# Reading mutations in an antibody against a stress-response A/B barrel protein

The target is a stress-response A/B barrel domain-containing protein from Micrococcales.

Target sequence: MTLRHVVSWKLNGETREERDEQAARAIAAIEPLRESVPTVRALDVRRNELFDGDNFDVTLIADFDDAEGLAVYAGHSEHLPVVALMKQITAARAASDFTV

Starting antibody Fv, with heavy (HC) and light (LC) chains each numbered sequentially: VH: EVQLVQSGAEVKKPGSSVKVSCKASGYSFSLYIFSWVRQAPGQGLEWMGEIRLLVDFIYYAQKFQGRVTITADESTSTAYMELSSLRSEDTAVYYCARLSRRSGTYFEYWGQGTLVTVSS VL: NFMLTQPHSVSESPGKTVTISCTRSSGKIKYYNVQWYQQRPGSAPTTVIYRNKDRASGVPDRFSGSIDSSSNSASLTISGLKTEDEADYYCQSSAYNVYARVFGGGTKLTVL

Predicted starting complex, target first:
């Protein structure tokens, strides 16, 4: 059983260049969680490539065994700096969790 | 090879402050996390806090909140730790350490340590 | 938040095997990566194990790490002990809901 955690963010930079810089920071901060948080079974984080301005800018797809693993991830000390960064650089966040 | 070179030993009076420097060699200083760990004579390792340059955040261990200040100067690739209101129990070797580029995994490189002696 | 408890000291003869334990007081140890550091007298620590079982660069394969969920502990195992392994060993792990890095109290390994 796999629990899939999907999060998309709309970045708050005023220009495309600012948003690209924010996305690069976000991706660099998020990718290491694949190795630093043991409950993460898979993690992929990507910059949006189509419909700039309409679509959200960065999407995370992360897999866990169950809700306990996701809860550990959410409060993990390695994750906390990422939460703080994303709060500073985003205008909106959407999340969905489902079994695959 | 990455090297972390720390400032020299210091002797301080109680109530004063000390500022220890940690100059990093190598590239991409701003991508890394620099921690400070101390060790009192005959005692274990104690994490004091760190600066995460990529996300521009500074974290302090609760024990040191209000007395420790961690900063960095990217132009000189140097991290700093300042401890104020020194007491005799602050006598220790102070280490800086750089974590692996994969955030928070482990202290990959350690400085040589800086002995701070607090005495009257 | 939590503590990591290690034995104060262990000793064993050259050529033998020793295991150093590290017990986590709260939270499941399997959810928080454990690192192991070696510190010889007068020197800065160096990393021997990270992510529970991965050896740092240059560390001999006679050093190994493991996790035991039932005892909520990690172990550093050193086989084929050499006199050069005489050192202090520290485990280290991560917290939940607070940003902190926690060391165990350290274990003095004597090789006699």
């Amino acid at each position: 059983m796999t629990l899939r955690h999907v999060v998309s963010w709309k970045l708050n930079g005023e220009t495309r260049e600012e948003r690209d810089e924010q996305a690069a920071r976000a991706i660099a901060a998020i990718e290491p969680l694949r190795e630093s948080v043991p409950t993460v079974r898979a993690l992929d984080v990507r910059r949006n490539e189509l419909f700039d301005g309409d679509n959200f800018d960065v999407t995370l797809i992360a897999d866990f065994d169950d809700a306990e693993g996701l809860a550990v991830y959410a409060g993990h000390s390695e994750h906390l700096p990422v939460v703080a960064l994303m709060k500073q650089i985003t205008a909106a966040r959407a999340a969905s969790d489902f079994t695959v | 090879e990455v090297q972390l070179v720390q400032s020299g030993a210091e002797v301080k009076k109680p109530g004063s402050s000390v500022k220890v420097s940690c100059k990093a060699s190598g590239y991409s200083f701003s991508l890394y996390i620099f921690s400070w760990v101390r060790q009192a004579p005959g005692q274990g390792l104690e994490w004091m806090g760190e600066i995460r340059l990529l996300v521009d955040f500074i974290y302090y261990a609760q024990k040191f909140q209000g007395r420790v200040t961690i900063t960095a100067d990217e132009s000189t690739s140097t991290a700093y730790m300042e401890l104020s209101s020194l007491r005799s129990e602050d006598t220790a070797v102070y280490y800086c350490a750089r974590l692996s580029r994969r955030s928070g995994t482990y202290f990959e490189y350690w400085g040589q340590g800086t002995l701070v002696t607090v005495s009257s | 938040n939590f503590m990591l408890t290690q034995p104060h000291s262990v000793s064993e003869s050259p050529g033998k095997t020793v295991t150093i334990s590290c017990t986590r007081s709260s939270g499941k140890i399997k959810y928080y990566n454990v690192q192991w550091y070696q510190q010889r007298p007068g020197s800065a620590p160096t990393t021997v194990i990270y992510r529970n079982k991965d050896r740092a660069s240059g560390v001999p394969d006679r050093f190994s790490g493991s996790i035991d969920s039932s005892s909520n502990s990690a172990s550093l195992t050193i086989s084929g002990l050499k006199t050069e392994d005489e050192a202090d060993y520290y485990c280290q792990s991560s917290a939940y809901n607070v940003y902190a890095r926690v060391f165990g109290g350290g274990t003095k390994l004597t090789v006699l």

All structures and binding changes described here are computer predictions, not laboratory measurements.

## 1. LC Y31L and R51L

Problem: LC Y31 in CDR-L1 rests against target T39, E68 and V72, and hydrogen bonds to E68 and, through its backbone, H76. LC R51 in CDR-L2 forms a salt bridge with target E35. Does changing both to leucine strengthen binding?

Solution: No, predicted binding gets far weaker, and the starting design stays. The mutant cannot be placed on the target with confidence. Leucine has neither hydroxyl nor charge, so lost pairing with the two glutamates is a plausible cause.

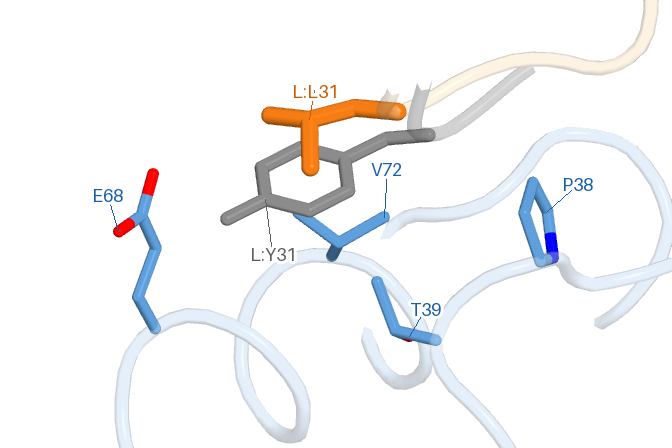
LC Y31L near target P38, T39, E68 and V72, with the old side chain gray, the new one orange and target residues blue. Each close-up shows one of several predicted models, with close polar atoms joined by dashes; the text follows the consensus of the predictions, so the two can differ.

## 2. LC N33Y

Problem: LC N33 in CDR-L1 hydrogen bonds to the backbone of target E35 and S36 and touches P38. How would binding shift with N33Y?

Solution: It is predicted to stay about level, and the mutation is not kept. Tyrosine lies against target S36 and P38 without those hydrogen bonds, while HC S103 gains contact with target E35. The added packing may simply offset the lost bonds.

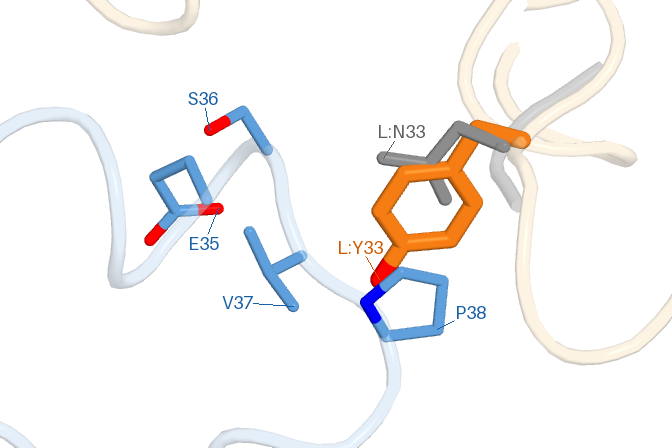
LC N33Y beside target E35, S36, V37 and P38.

## 3. HC R102K and LC N33Y

Problem: HC R102 in CDR-H3 sits near target R34, another positive charge, while LC N33 bonds to the target backbone at E35 and S36. Would HC R102K with LC N33Y tighten or loosen the grip?

Solution: Neither, according to the prediction, so the starting design remains. HC K102 grazes target E35, and LC Y33 covers target S36, V37 and P38. Lysine is still positive, so it may do little to relieve any repulsion.

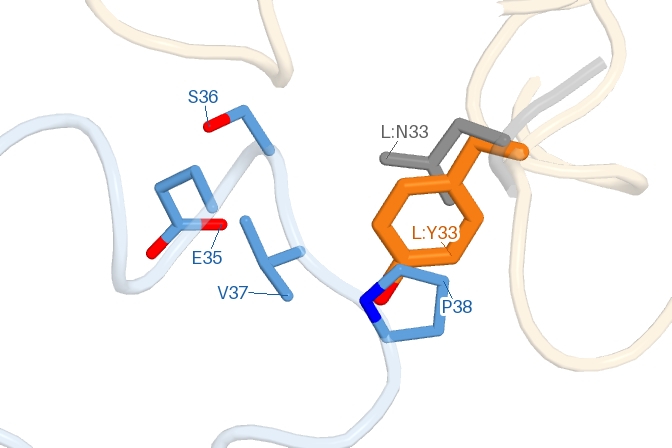
LC N33Y with target residues E35 through P38.

## 4. HC G104A

Problem: HC G104 in CDR-H3 makes only glancing contact with target E78. What's the verdict on G104A?

Solution: Neutral. Computed binding is essentially unchanged, and glycine stays. Alanine also just brushes target E78, suggesting that a methyl group adds no useful surface here.

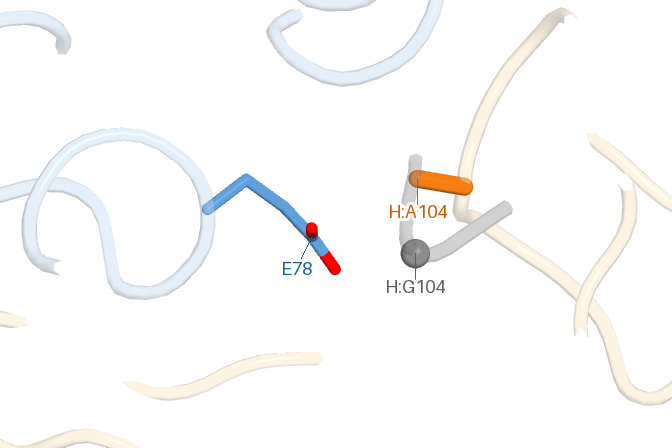
HC G104A near target E78.

## 5. HC R102Y and LC A100W

Problem: HC R102 lies near the like charge of target R34, and LC A100 in CDR-L3 scarcely reaches target S77. Do HC R102Y and LC A100W strengthen the hold?

Solution: No, predicted binding gets weaker, and both are dropped. Tyrosine only skims target P32 and E35, and tryptophan only skims S77. Neither ring finds substantial packing, though the contacts do not explain why the pair does harm.

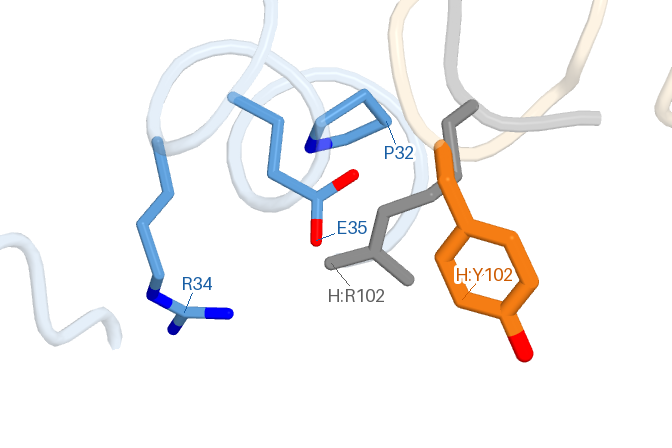
HC R102Y near target P32, R34 and E35.

## 6. HC G104P and LC N33Y

Problem: HC G104 hardly meets target E78, and LC N33 bonds to the backbone of target E35 and S36. How would binding shift with HC G104P and LC N33Y?

Solution: It is predicted to strengthen, making this mutant the best design so far. HC P104 settles against helical target residues P32 and S36, and LC Y33 covers neighbouring target S36, V37 and P38. Since N33Y alone is neutral, proline probably makes the difference, perhaps in cooperation with tyrosine. Its ring offers nonpolar surface and may stiffen CDR-H3.

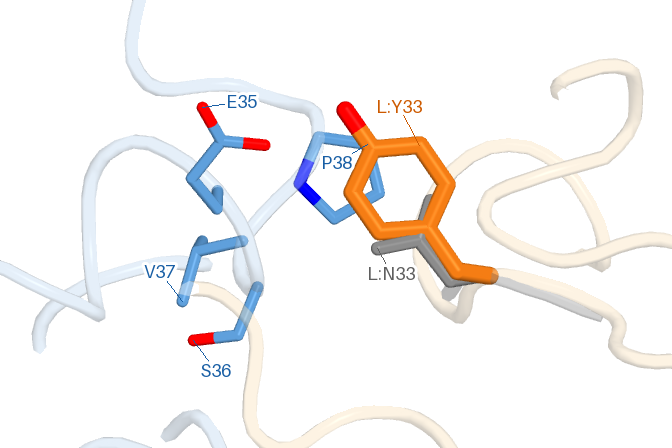
LC N33Y alongside target E35, S36, V37 and P38.

## 7. HC R52M and F57W, LC Y33L and Y99I

Problem: In CDR-H2, HC R52 now contacts target P81, and HC F57 contacts target A84. LC Y33 covers target S36 through P38, while LC Y99 meets target S77 and P81. Would HC R52M and F57W with LC Y33L and Y99I tighten or loosen the grip?

Solution: Loosen it, in the prediction, so none is kept. The new HC residues retain their partners, and HC R102 gains contact with target E35. LC L33 loses target V37, and LC I99 trades target S77 for L80. Smaller replacements for the tyrosines may fit less well, but no single mutation can be blamed.

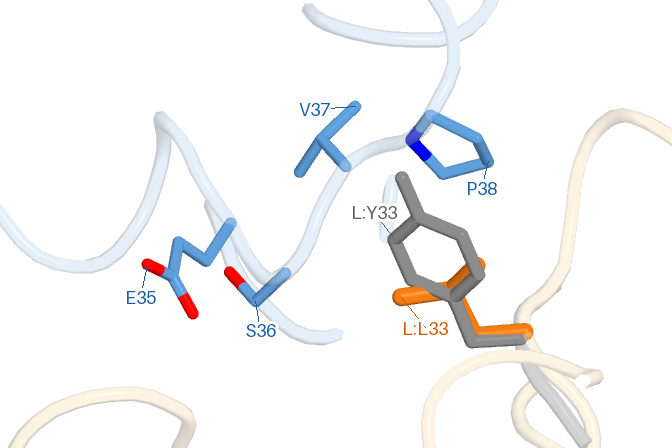
LC Y33L beside target E35, S36, V37 and P38.

## 8. LC K30I and S94Y

Problem: LC K30 in CDR-L1 brushes target P38, and LC S94 in CDR-L3 hydrogen bonds to target E78. What's the verdict on K30I with S94Y?

Solution: Unfavourable, with weaker predicted binding, and both are set aside. Isoleucine remains peripheral, while tyrosine presses against target H76 and E78 without the hydrogen bond. A bulky ring may suit this polar loop poorly, although removing the lysine could also matter.

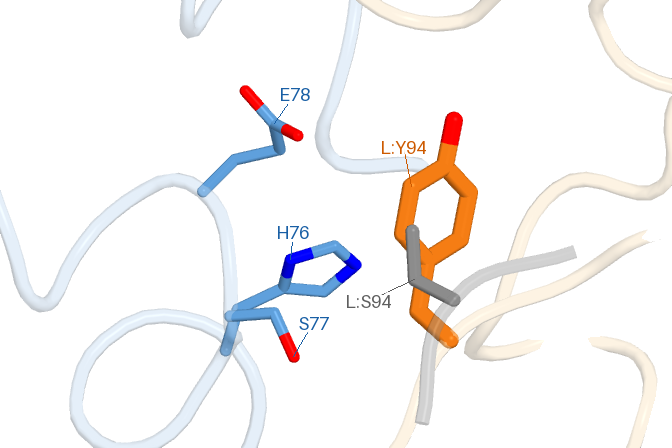
LC S94Y near target H76, S77 and E78.

## 9. HC P104A and LC S94N

Problem: HC P104 sits against target P32 and S36, and LC S94 bonds to target E78. Do HC P104A and LC S94N strengthen binding?

Solution: No, modelled binding gets far weaker, and the best design so far stands. Alanine gives up the helix contacts and only grazes target E78, while asparagine hydrogen bonds to target S77 and E78. Losing proline's packing is a likely contributor, though the mutations are not separated. Extra hydrogen bonding does not guarantee a better design.

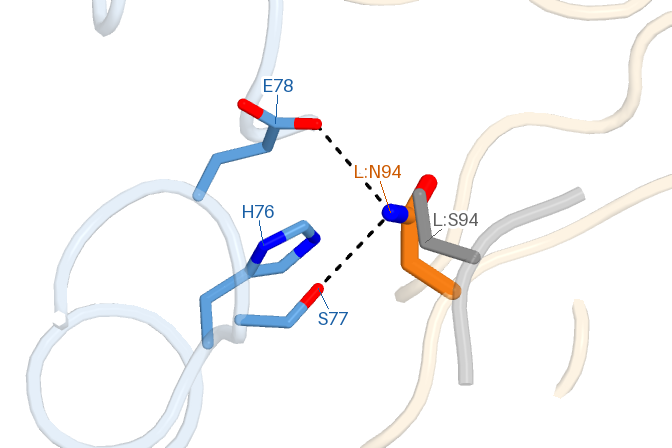
LC S94N near target H76, S77 and E78.

## 10. HC R52W

Problem: HC R52 rests on target P81, but no longer has the salt bridge to target E78 seen in the starting design. How would binding shift with R52W?

Solution: It is expected to strengthen, and the mutation is carried forward. Tryptophan keeps target P81 and also reaches A29. A broad aromatic ring probably suits these nonpolar helix residues better than a charged arginine does.

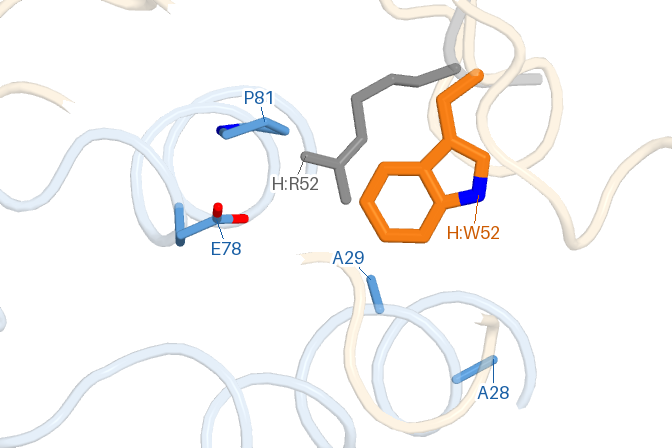
HC R52W among target A28, A29, E78 and P81.

## 11. HC S28G, LC I29V, Y96A and N97G

Problem: HC S28 in CDR-H1 and LC I29 in CDR-L1 have no consistent target contact. In CDR-L3, LC Y96 leans on target V72 and G75, and LC N97 bonds backbone to backbone with target G75. Would HC S28G with LC I29V, Y96A and N97G tighten or loosen the grip?

Solution: Tighten it, by prediction, and all four join the best design so far. HC G28 and LC V29 stay off the interface, LC A96 only skims target G75 through S77, and LC G97 preserves the backbone bond.

Elsewhere, HC W52 exchanges target A29 for E78, and HC V55 and F57 gain packing against target P81 and A84, respectively. HC D56 loses a salt bridge to target R25, and LC Y31 its bond to target H76. Smaller side chains may let the antibody settle differently, but the credit belongs to the group.

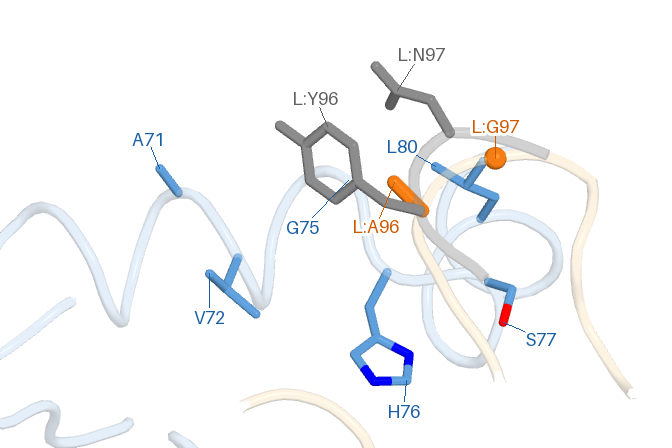
LC Y96A and N97G near target V72, G75, H76 and S77.

## 12. LC A95K

Problem: LC A95 in CDR-L3 uses its backbone to hydrogen bond with target S77. What's the verdict on A95K?

Solution: Unfavourable: computed binding weakens, so alanine stays. Lysine loses that bonding and scarcely meets target S77. Among other shifts, HC Y59 also loses its bond to that serine. The longer side chain probably keeps the loops from fitting closely.

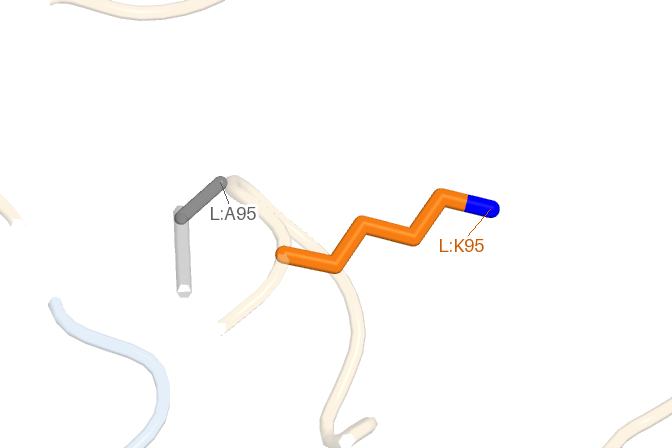
LC A95K, with no target residue near enough to be drawn.

## 13. HC R101Y and LC S94T

Problem: HC R101 in CDR-H3 lies against target A28 and hydrogen bonds to its backbone. LC S94 now only brushes target H76 and S77. Do HC R101Y and LC S94T strengthen the hold?

Solution: No, predicted binding gets much weaker, and neither is kept. Tyrosine contacts target P32 instead of A28, while threonine stays marginal. HC W52, L54 and V55 also lose some packing. Arginine may anchor this side of the interface, although a cost from threonine's branched side chain cannot be excluded.

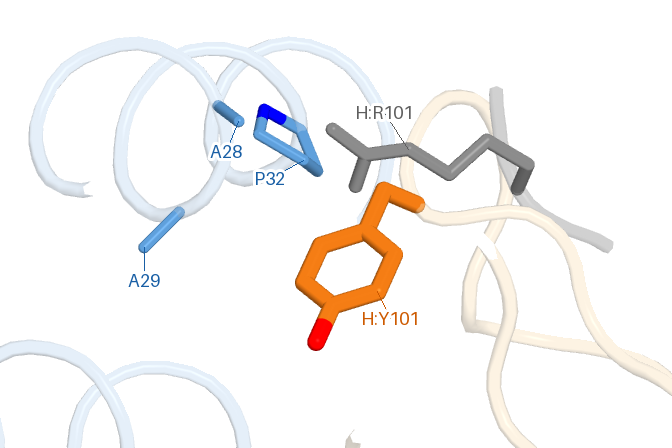
HC R101Y near target A28, A29 and P32.

## 14. HC Y59H and LC Y32T

Problem: HC Y59 in CDR-H2 contacts target S77 and P81 and bonds to the S77 backbone. LC Y32 in CDR-L1 rests on target V72 and H76. How would binding shift with HC Y59H and LC Y32T?

Solution: It is predicted to weaken, so both tyrosines stay. Histidine has no lasting target contact, and threonine only grazes target P38 and H76. Both replacements seem too short to span the gaps that tyrosine fills.

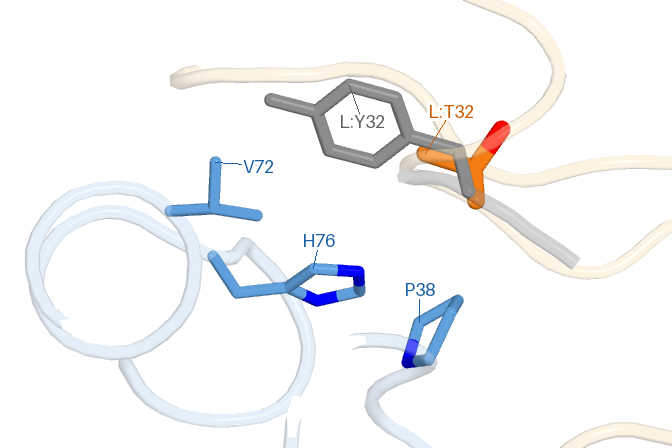
LC Y32T near target P38, V72 and H76.

## 15. HC L54V and LC Y32F

Problem: HC L54 in CDR-H2 nestles against target R25, A28 and A29, with its backbone bonded to R25. LC Y32 contacts target V72 and H76. Would HC L54V with LC Y32F tighten or loosen the grip?

Solution: Loosen it, as modelled, and the pair is dropped. Valine keeps the backbone bond but loses the packing, and phenylalanine keeps target H76 but loses V72. HC Y59 also lets go of target S77. Even these conservative mutations appear to sacrifice useful reach.

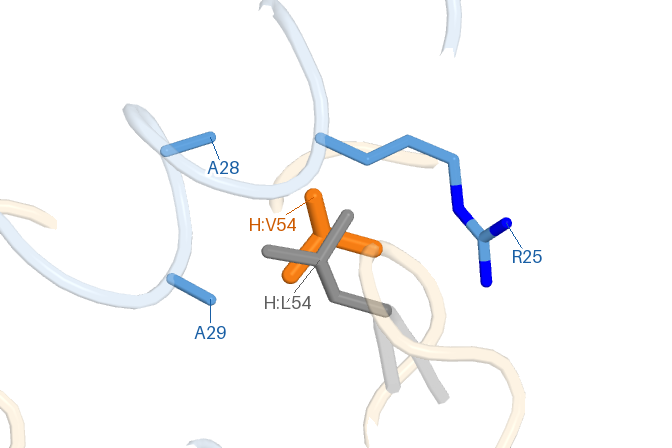
HC L54V beside target R25, A28 and A29.

## 16. HC Y59N, LC R51N, A95L and R101K

Problem: HC Y59 and LC A95 both hydrogen bond to target S77. LC R51 and R101 form salt bridges with target E35 and E78, respectively. What's the verdict on HC Y59N with LC R51N, A95L and R101K?

Solution: Unfavourable, with weaker predicted binding, so none carries forward. HC N59 loses steady contact, and LC N51 bonds to the target E35 backbone without a salt bridge. LC L95 retains only part of the bonding to target S77, while LC K101 preserves its salt bridge. Several losses probably add up.

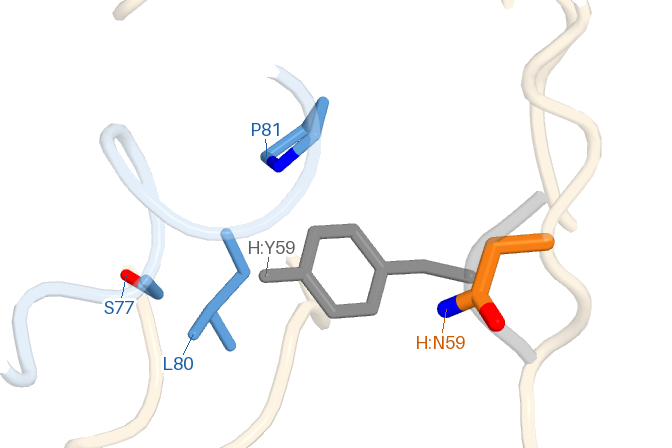
HC Y59N near target S77, L80 and P81.

## 17. LC A95P

Problem: LC A95 holds target S77 through backbone hydrogen bonds. Does A95P strengthen binding?

Solution: No, computed binding gets weaker, and alanine remains. Proline makes no consistent target contact, and packing shifts around CDR-H2. Proline lacks a backbone NH and restricts loop shape, either of which could disrupt the pairing with target S77.

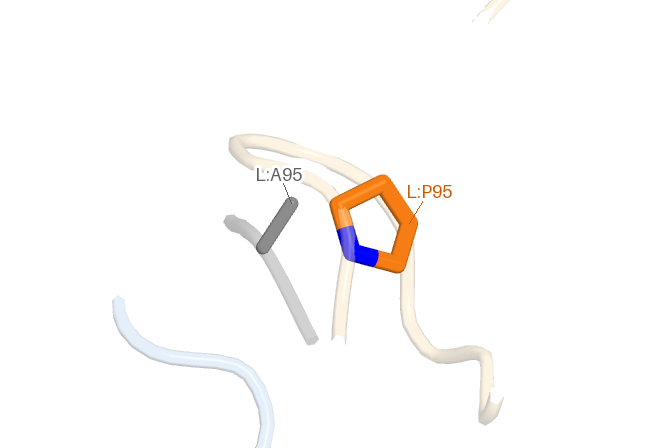
LC A95P, with no target residue close enough to appear.

## What the target wants from a binder

The best design overall is mutant 11, predicted to bind far better than the start. It carries HC S28G, R52W and G104P, with LC I29V, N33Y, Y96A and N97G.

Final sequence: VH: EVQLVQSGAEVKKPGSSVKVSCKASGYGFSLYIFSWVRQAPGQGLEWMGEIWLLVDFIYYAQKFQGRVTITADESTSTAYMELSSLRSEDTAVYYCARLSRRSPTYFEYWGQGTLVTVSS VL: NFMLTQPHSVSESPGKTVTISCTRSSGKVKYYYVQWYQQRPGSAPTTVIYRNKDRASGVPDRFSGSIDSSSNSASLTISGLKTEDEADYYCQSSAAGVYARVFGGGTKLTVL

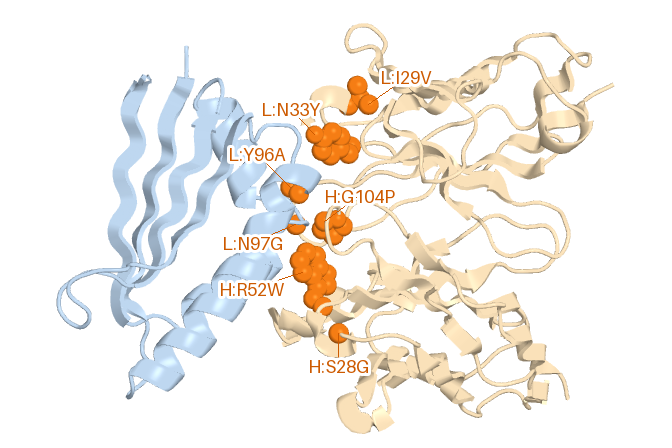
The final complex, with the target pale blue, the binder pale orange and side chains that differ from the start as orange spheres.

The predictions favor nonpolar packing against the target's helices: tryptophan at HC 52 on target P81, leucine at HC 54 on target A28 and A29, and proline at HC 104 on target P32 and S36. They also favor keeping tyrosines at HC 59, beside target S77 and P81, and at LC 31 and 32, around target V72. Tyrosine at LC 33 fits but brings no predicted gain alone.

Around this packing, the favored design pairs LC K28, R51 and R101 with target E68, E35 and E78, respectively, and bonds HC R101 to the target A28 backbone. Small residues at LC 95 through 97 suit backbone bonding with target G75 and S77.

The predictions argue against lysine or proline at LC 95. Less certainly, since these mutations come in combinations, they also disfavor enlarging LC S94, shortening HC L54 or the contacting tyrosines, and replacing HC R101, HC P104 or LC R51.